The target is a bacterial protein containing a DUF2188 domain. The site is a pair of helical stretches and the short loop between them, and the binder is an antibody Fv.

Target sequence: MPWNKNDYPDAMKNLNKEVKEKAIEIANSLVEDGYEEGRAIPIAIDEAEKIGNTKNDEIYQLINQNDQWAIKKEGAERASKTFETKEEALKYGDELLAKKQIQLKVYKKDGALERTKKYSEK

Starting design: VH: QVQLQQSGSELVRPGASVKLSCKASGYVTDKGADHWVKQRPGQGLEWIGTIYRTLLMTYYDEKFKNKATLTVDTSSSTAFMQLSSLTSEDSAVYFCTREDRYPETGEVSDYWGQGTLVTVSA VL: QAVVTQESALTTSPGETVTLTCRSSTGAVTTNDYANWVQEKPDHFFTGLIGDTNNRFPGVPARFSGSLIGHKAALTITGAQTEDESVYFCALEKGGLMVFGGGTKLTVL

In silico complex, binder last:
Amino acid sequence: MPWNKNDYPDAMKNLNKEVKEKAIEIANSLVEDGYEEGRAIPIAIDEAEKIGNTKNDEIYQLINQNDQWAIKKEGAERASKTFETKEEALKYGDELLAKKQIQLKVYKKDGALERTKKYSEK
Amino acid sequence: QVQLQQSGSELVRPGASVKLSCKASGYVTDKGADHWVKQRPGQGLEWIGTIYRTLLMTYYDEKFKNKATLTVDTSSSTAFMQLSSLTSEDSAVYFCTREDRYPETGEVSDYWGQGTLVTVSA
Amino acid sequence: QAVVTQESALTTSPGETVTLTCRSSTGAVTTNDYANWVQEKPDHFFTGLIGDTNNRFPGVPARFSGSLIGHKAALTITGAQTEDESVYFCALEKGGLMVFGGGTKLTVL
Repeated sequence: MPWNKNDYPDAMKNLNKEVKEKAIEIANSLVEDGYEEGRAIPIAIDEAEKIGNTKNDEIYQLINQNDQWAIKKEGAERASKTFETKEEALKYGDELLAKKQIQLKVYKKDGALERTKKYSEK
Repeated sequence: QVQLQQSGSELVRPGASVKLSCKASGYVTDKGADHWVKQRPGQGLEWIGTIYRTLLMTYYDEKFKNKATLTVDTSSSTAFMQLSSLTSEDSAVYFCTREDRYPETGEVSDYWGQGTLVTVSA
Repeated sequence: QAVVTQESALTTSPGETVTLTCRSSTGAVTTNDYANWVQEKPDHFFTGLIGDTNNRFPGVPARFSGSLIGHKAALTITGAQTEDESVYFCALEKGGLMVFGGGTKLTVL
């Protein structure tokens, strides 16, 4: 993790706190996936500003499908990512909530809604 | 060793939608991106958009923002592009490319599909 | 990136060194433009050659190299072979947005 709230790229200095923290997390994820800092930082800033400046009405579902756990955008035909266990799916879902301004609807195995998690949830 | 197999050619009417697929076979990683490219007969390449498998971020050329929708299914290593409201200007061969990143070694791999012909005919 | 420009055509001979260039209308090409080079052979057969300015992809022959020359991205073929007769595209990327050049037709006679 090359950056944190106390040590971040100069290009992020004028971002408000919420957007800056998002940009830091996104940039760290890109660098961890093997992208150079000069590529990761602009992408992270742009993505974080979309989340912070635009009301994000995207809703994601965490559901059991085909004996796997899936995270999928509400209204999409196919899953964005699938997992063997609900715990793995929840971990990915929590990472997604931390980095994007979305809602995550968590469903039980029988299809009943268990809870809805939100970006600003404490 | 990785091969990208794109879906078969499409003959469609104006105003319709089509969803193209791009399935990777072989050993692949979730780290990287998928890019989509358009080539009209006798012409060069146009970048349509990119989906980063990192947090499923999408980027589109301005001309394609209201035309193309990119998604992925990581469980099947398949990328998708939906083209909507088709016109004769959308008749082209469409290519997917897959970028796989291996941060442990710094290696980056690049793969191209064989192309999918879309013909929009009145 | 507004416009990315390549030579429309170049001719070389087997064994010669040839350099293809890729210019941006917005300014000098730097390592922050992450230049990519792609080869197109007949029947829409595309092969990635170079990513991130100078990173040769696995399996690409060593005669292909990428660099920055005179504020442009460059693809150099050292010791051109007849099979290198192809169309070569560059692409530049900034802020997640990518632009292809018009392609260079390389003839090897």

H: and L: mark the antibody's heavy and light chains, each numbered sequentially, and residues without a prefix belong to the target. The structures and binding effects described here are all computed, and none is measured in a laboratory.

## Proline at H:59

In CDR-H2, H:Tyr59 lies against Ile43 and hydrogen-bonds to its backbone and to Asp46. Does mutating H:tyrosine 59 to proline improve the fit? Yes, predicted binding improves, and this becomes the working design.

Proline touches Glu47 instead, while H:Tyr52 picks up Leu30 and H:Glu99 packs against Tyr35. That repacking may outweigh the lost hydrogen bonds.

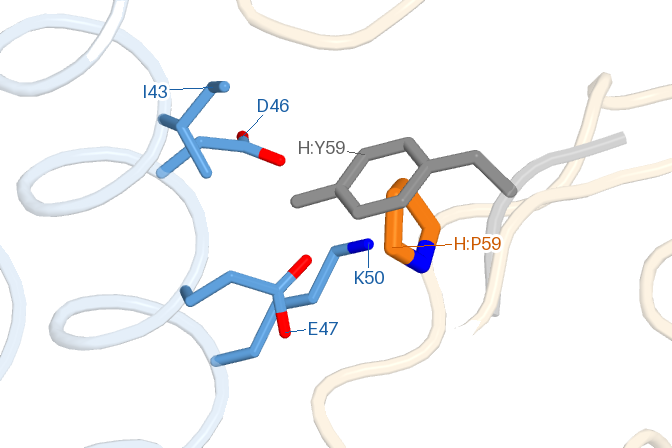
H:tyrosine 59 to proline beside Ile43, Asp46 and Glu47, with the old side chain gray, the new one orange and target residues blue. These views use one predicted model apiece and draw its polar contacts as dashes; the text follows the consensus of the predictions, so the two can differ.

## Isoleucine at H:57

Nearby, H:Met57 touches Ile26, Leu30 and Glu47. Does H:methionine 57 to isoleucine leave binding intact? Yes, and the prediction improves, so the mutation stays.

Isoleucine keeps Ile26 and Glu47 but lets go of Leu30. The contacts don't explain the gain, though a stiffer, branched side chain may cost less to hold in place.

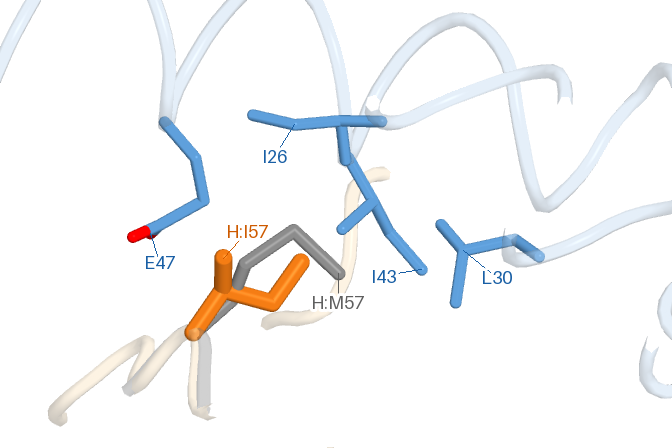
H:methionine 57 to isoleucine near Ile26, Leu30 and Glu47, with the old binder overlaid on the new pose.

## H:34, H:59 and L:33

H:Pro59 now only grazes Glu47 and Lys50, while H:Asp34 and L:Asp33 make no lasting target contact. Weaker or stronger: the binder with H:aspartate 34 to serine, H:proline 59 to tyrosine and L:aspartate 33 to asparagine? Stronger, by prediction, and all three carry forward.

The pose shifts, the restored tyrosine regains Ile43 and Asp46, and H:Ile57 trades Ile26 for Leu30 and Ile43. Neither H:Ser34 nor L:Asn33 holds a contact, but shedding two negative charges may suit this acidic site. No single mutation can take the credit.

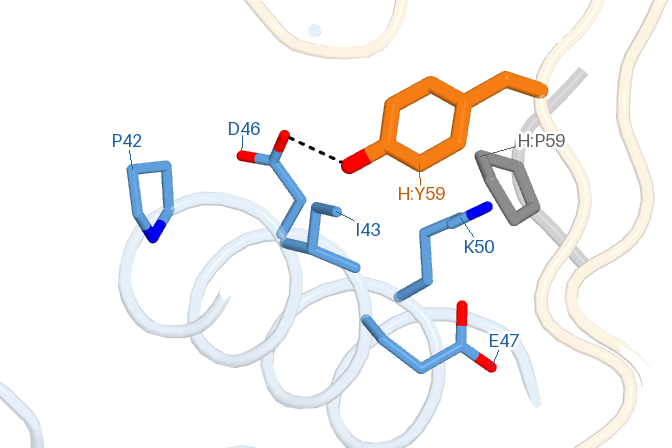
H:proline 59 to tyrosine, with Ile43, Asp46, Glu47 and Lys50.

## H:52, H:55 and H:99

H:Tyr52 rests on Tyr35 and Ile43, H:Leu55 rests on Ile26 and Ser29, and H:Glu99 brushes Tyr35. Do H:tyrosine 52 to phenylalanine, H:leucine 55 to serine and H:glutamate 99 to tyrosine improve complementarity? No, predicted binding is far worse.

The binder can no longer be placed reliably, so the cause is uncertain.

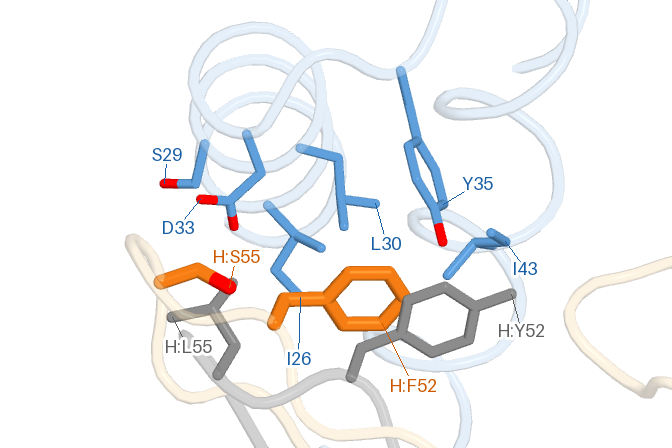
H:tyrosine 52 to phenylalanine and H:leucine 55 to serine, with Ile26, Ser29, Tyr35 and Ile43.

## H:31, H:59 and L:34

H:Lys31 meets Asp33, H:Tyr59 holds Ile43 and Asp46, and L:Tyr34 lies against Glu36 and Arg39. Does binding survive H:lysine 31 to phenylalanine, H:tyrosine 59 to tryptophan and L:tyrosine 34 to phenylalanine? No, it is expected to suffer badly.

The antibody docks differently, with the new rings on Leu30, Asn53 and Lys50, respectively. Losing a charge and two hydroxyls may remove what orients it.

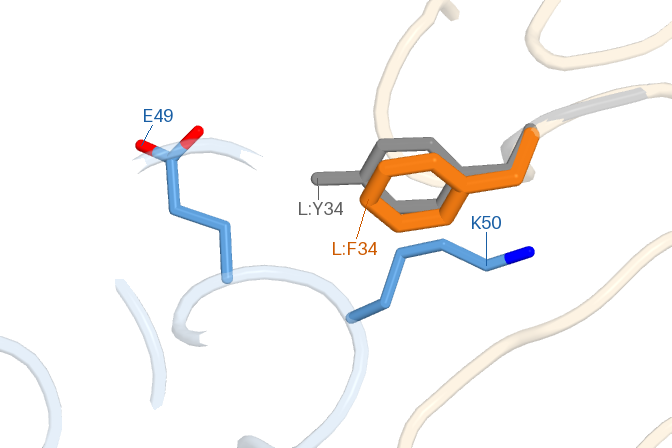
L:tyrosine 34 to phenylalanine near Glu49 and Lys50, with the old binder overlaid.

## Tyrosine at H:54

H:Thr54 sits against Asp33 and hydrogen-bonds to it. Is the binder weaker or stronger with H:threonine 54 to tyrosine? Much weaker, in the prediction.

The pose shifts, and the tyrosine hydrogen-bonds to Glu95 and, through backbone, to Tyr92. The ring is probably too bulky for the spot beside Asp33.

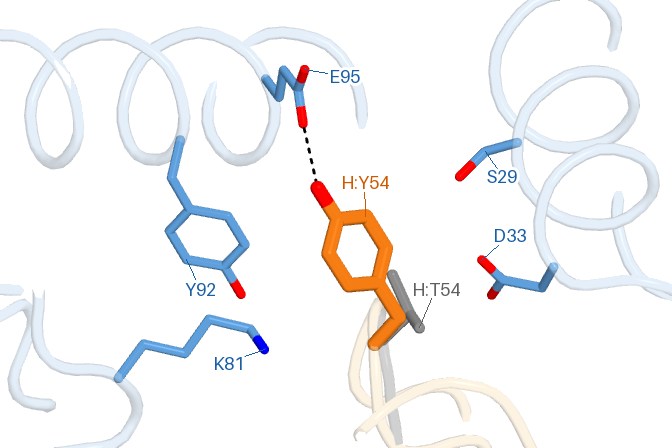
H:threonine 54 to tyrosine with Asp33, Tyr92 and Glu95, the old binder overlaid.

## Aspartate at H:32

In CDR-H1, H:Gly32 just skims Tyr35. Does H:glycine 32 to aspartate make a better match? No, computed binding falls sharply.

Contact with Tyr35 stays marginal, but the pose moves, breaking L:Asp52's salt bridge to Arg39 and H:Leu55's contact with Ser29. The loop may need glycine's small size or flexibility, and an added acid may be repelled here.

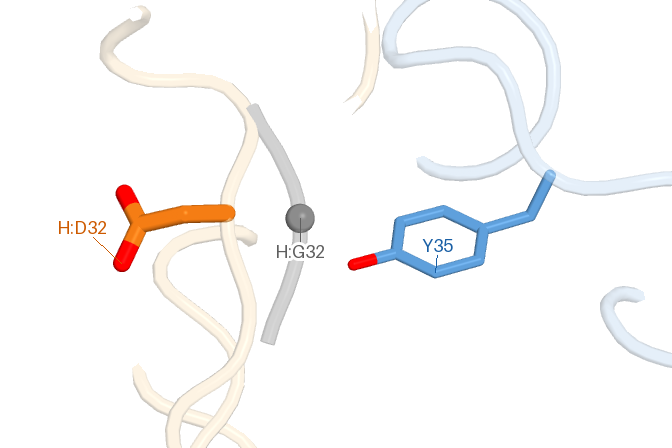
H:glycine 32 to aspartate beside Tyr35, with the old binder overlaid.

## Leucine at H:31

H:Lys31 lies against the acidic Asp33. Does H:lysine 31 to leucine preserve binding? No, the predicted loss is large.

The binder adopts a different pose with leucine on Leu30, the residue that phenylalanine also found. Lysine's positive charge plausibly helps keep this loop at Asp33.

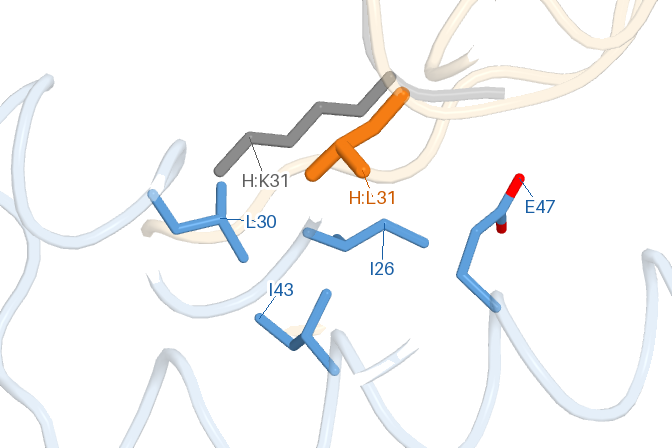
H:lysine 31 to leucine with Ile26, Leu30 and Ile43, the old binder overlaid.

## H:32, H:57 and H:59

H:Gly32 skims Tyr35, H:Ile57 covers Leu30, Ile43 and Glu47, and H:Tyr59 holds Ile43 and Asp46. Weaker or stronger: H:glycine 32 to leucine, H:isoleucine 57 to methionine and H:tyrosine 59 to arginine together? Weaker, as modelled.

In a shifted pose, leucine reaches Asp33 and Tyr35, and methionine touches Ile26 and Glu47. Arginine forms a salt bridge with Asp46 but sits near the positive Lys50. That repulsion and the lost packing on Ile43 may both contribute.

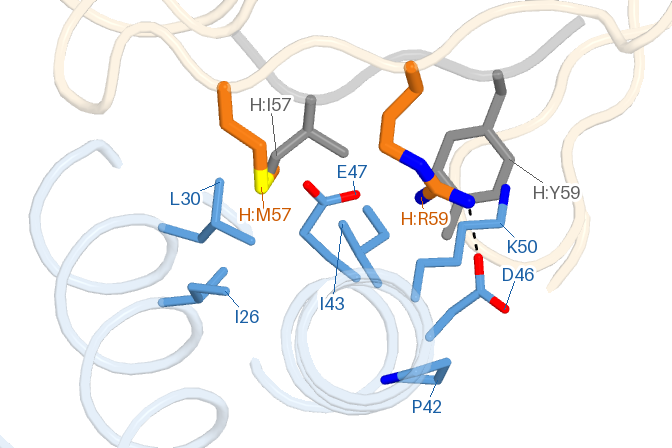
H:isoleucine 57 to methionine and H:tyrosine 59 to arginine, with Ile26, Ile43, Asp46 and Lys50.

## Glutamine at H:54

The working design still has H:Thr54 hydrogen-bonded to Asp33. Does H:threonine 54 to glutamine improve the interface? No, predicted binding is about the same, and threonine stays.

Glutamine hardly reaches Asp33, while L:Tyr34 gains a hydrogen bond to the Arg39 backbone. A flexible polar residue seems tolerable even without threonine's bond.

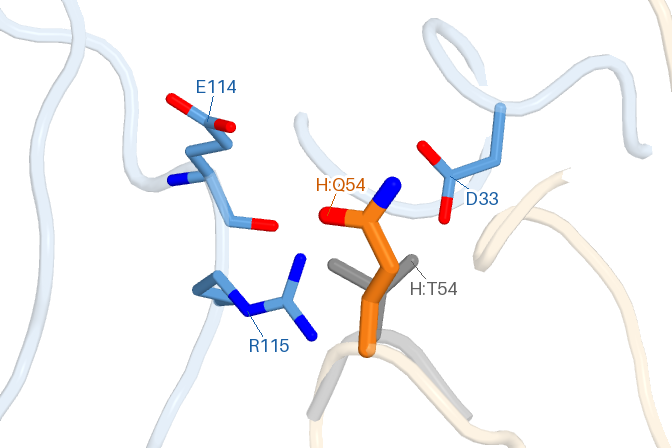
H:threonine 54 to glutamine with Asp33, Glu114 and Arg115, the old binder overlaid.

## Leucine at H:54

At the same contact with Asp33, does H:threonine 54 to leucine leave binding intact? No, it is predicted to impair it severely.

Leucine also only grazes Asp33, but the pose shifts and H:Ile57 loses Leu30. The contrast with glutamine suggests that polarity matters beside this carboxylate.

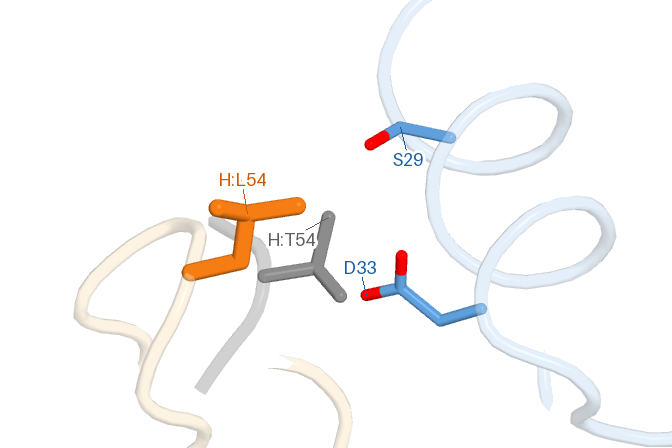
H:threonine 54 to leucine, with Ser29 and Asp33.

## Asparagine at H:52

H:Tyr52 spans Tyr35 and Ile43. Does H:tyrosine 52 to asparagine weaken or strengthen binding? It weakens it greatly, by prediction.

Asparagine hydrogen-bonds to Tyr35, but the pose shifts and H:Ile57 leaves Leu30. New contacts elsewhere apparently cannot replace a broad ring lying across two target side chains.

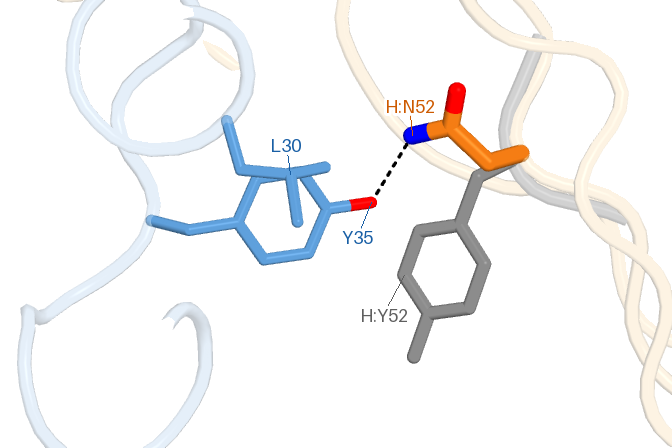
H:tyrosine 52 to asparagine near Leu30 and Tyr35, with the old binder overlaid.

## H:55, H:59 and L:34

H:Leu55 touches Ile26 and Ser29, H:Tyr59 touches Ile43 and Asp46, and L:Tyr34 touches Glu36 and Arg39. Do H:leucine 55 to glycine, H:tyrosine 59 to serine and L:tyrosine 34 to histidine improve the fit? No, computed binding is far worse.

Glycine and serine hold no contact, and histidine keeps only Arg39. The pose shifts, and H:Ile57 loses Leu30 and Ile43. Together, the smaller residues probably give up too much packing.

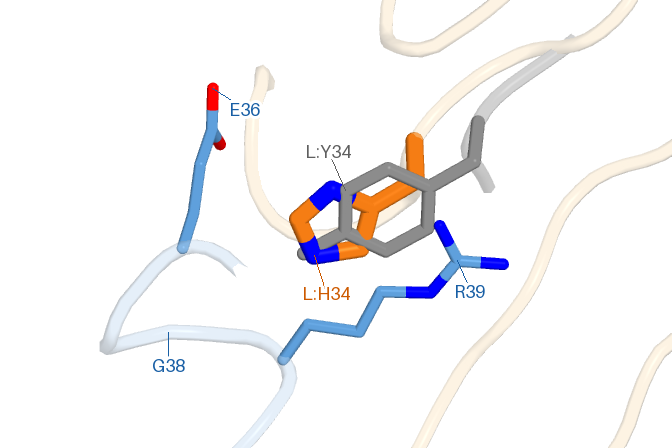
L:tyrosine 34 to histidine, with Glu36, Gly38 and Arg39.

## Isoleucine at H:108

In CDR-H3, H:Val108 has no consistent target contact. Does H:valine 108 to isoleucine preserve binding? Yes, the prediction is essentially untouched, and valine is kept.

Isoleucine makes no steady contact either, which likely explains the indifference.

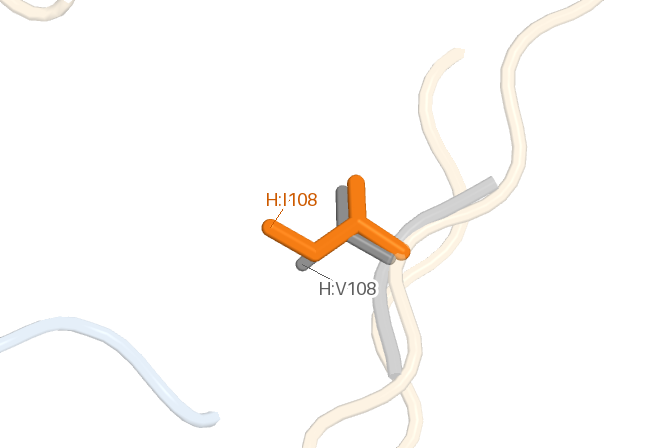
H:valine 108 to isoleucine, with no target residue close enough to draw.

## Phenylalanine at H:57

H:Ile57 nestles against Leu30, Ile43 and Glu47. Weaker or stronger: the binder with H:isoleucine 57 to phenylalanine? Much weaker, as computed.

The ring keeps those partners and adds Ile26, yet the pose shifts and H:Tyr52 loses Ile43. Its bulk may crowd out a useful neighbor.

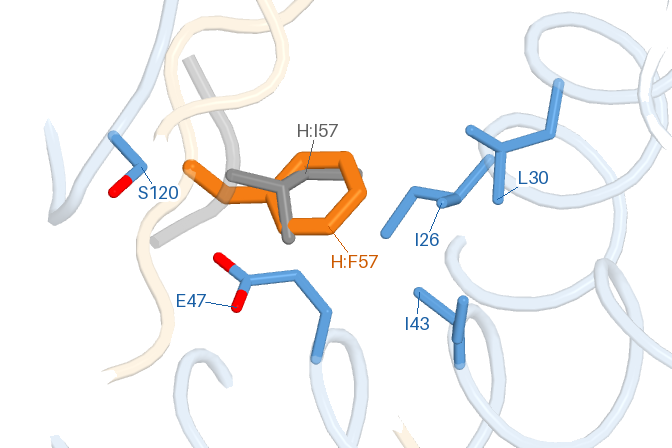
H:isoleucine 57 to phenylalanine with Ile26, Leu30, Ile43 and Glu47, the old binder overlaid.

## Lysine at L:34

In CDR-L1, L:Tyr34 lies against Glu36 and Arg39. Does L:tyrosine 34 to lysine improve complementarity? No, predicted binding worsens.

Lysine forms a salt bridge with Glu36 and still touches Arg39. That bridge may not repay losing the ring and putting a positive charge beside arginine.

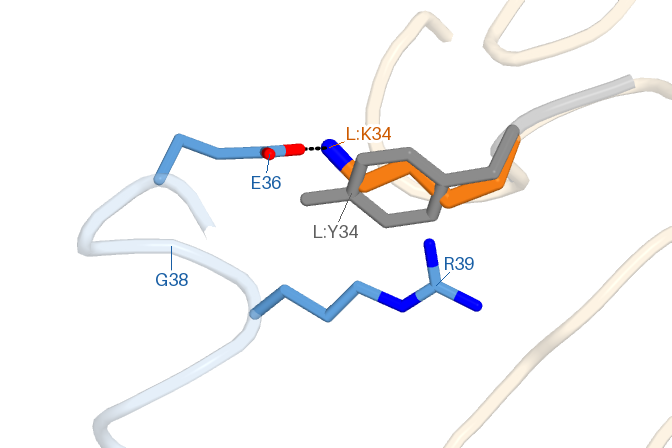
L:tyrosine 34 to lysine, with Glu36, Gly38 and Arg39.

## Lysine at L:93

In CDR-L3, L:Glu93 forms a salt bridge with Arg39. Does L:glutamate 93 to lysine leave binding intact? No, it is expected to weaken it.

Two positive charges now sit close together, the pose shifts, and L:Asp52 loses its own bridge to Arg39. Repulsion is the likely cause.

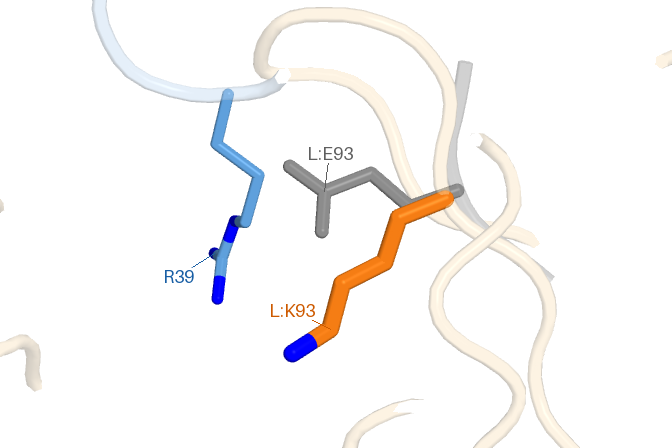
L:glutamate 93 to lysine beside Arg39, with the old binder overlaid.

## What the target wants

The best design comes from the third variant and differs from the start by H:Ser34, H:Ile57 and L:Asn33. It is predicted to bind far better, with a confidently modelled interface.

Final design: VH: QVQLQQSGSELVRPGASVKLSCKASGYVTDKGASHWVKQRPGQGLEWIGTIYRTLLITYYDEKFKNKATLTVDTSSSTAFMQLSSLTSEDSAVYFCTREDRYPETGEVSDYWGQGTLVTVSA VL: QAVVTQESALTTSPGETVTLTCRSSTGAVTTNNYANWVQEKPDHFFTGLIGDTNNRFPGVPARFSGSLIGHKAALTITGAQTEDESVYFCALEKGGLMVFGGGTKLTVL

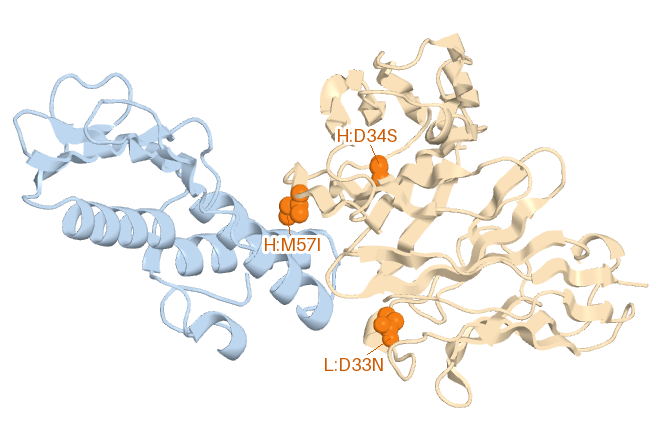
The final complex, target pale blue and binder pale orange, with side chains that differ from the start as orange spheres.

The predictions favor CDR-H2 packing across the target's hydrophobic patch, with tyrosine at H:52 on Tyr35 and Ile43, and compact isoleucine at H:57 on Leu30 and Ile43. H:Leu55 covers Ile26, though it is never tested alone. H:Tyr59 links Ile43 and Asp46 in the best design, but proline is predicted to do better in the starting one.

Around that patch, they favor matching charge and polarity. Asp33 suits lysine at H:31 and threonine or glutamine at H:54, while Arg39 suits the acids L:Asp52 and L:Glu93 alongside the ring of L:Tyr34. Neutral residues at H:34 and L:33 may also help.

They argue against rings at H:54 or H:57, leucine at H:31 or H:54, asparagine at H:52, aspartate for H:Gly32, and lysine beside Arg39.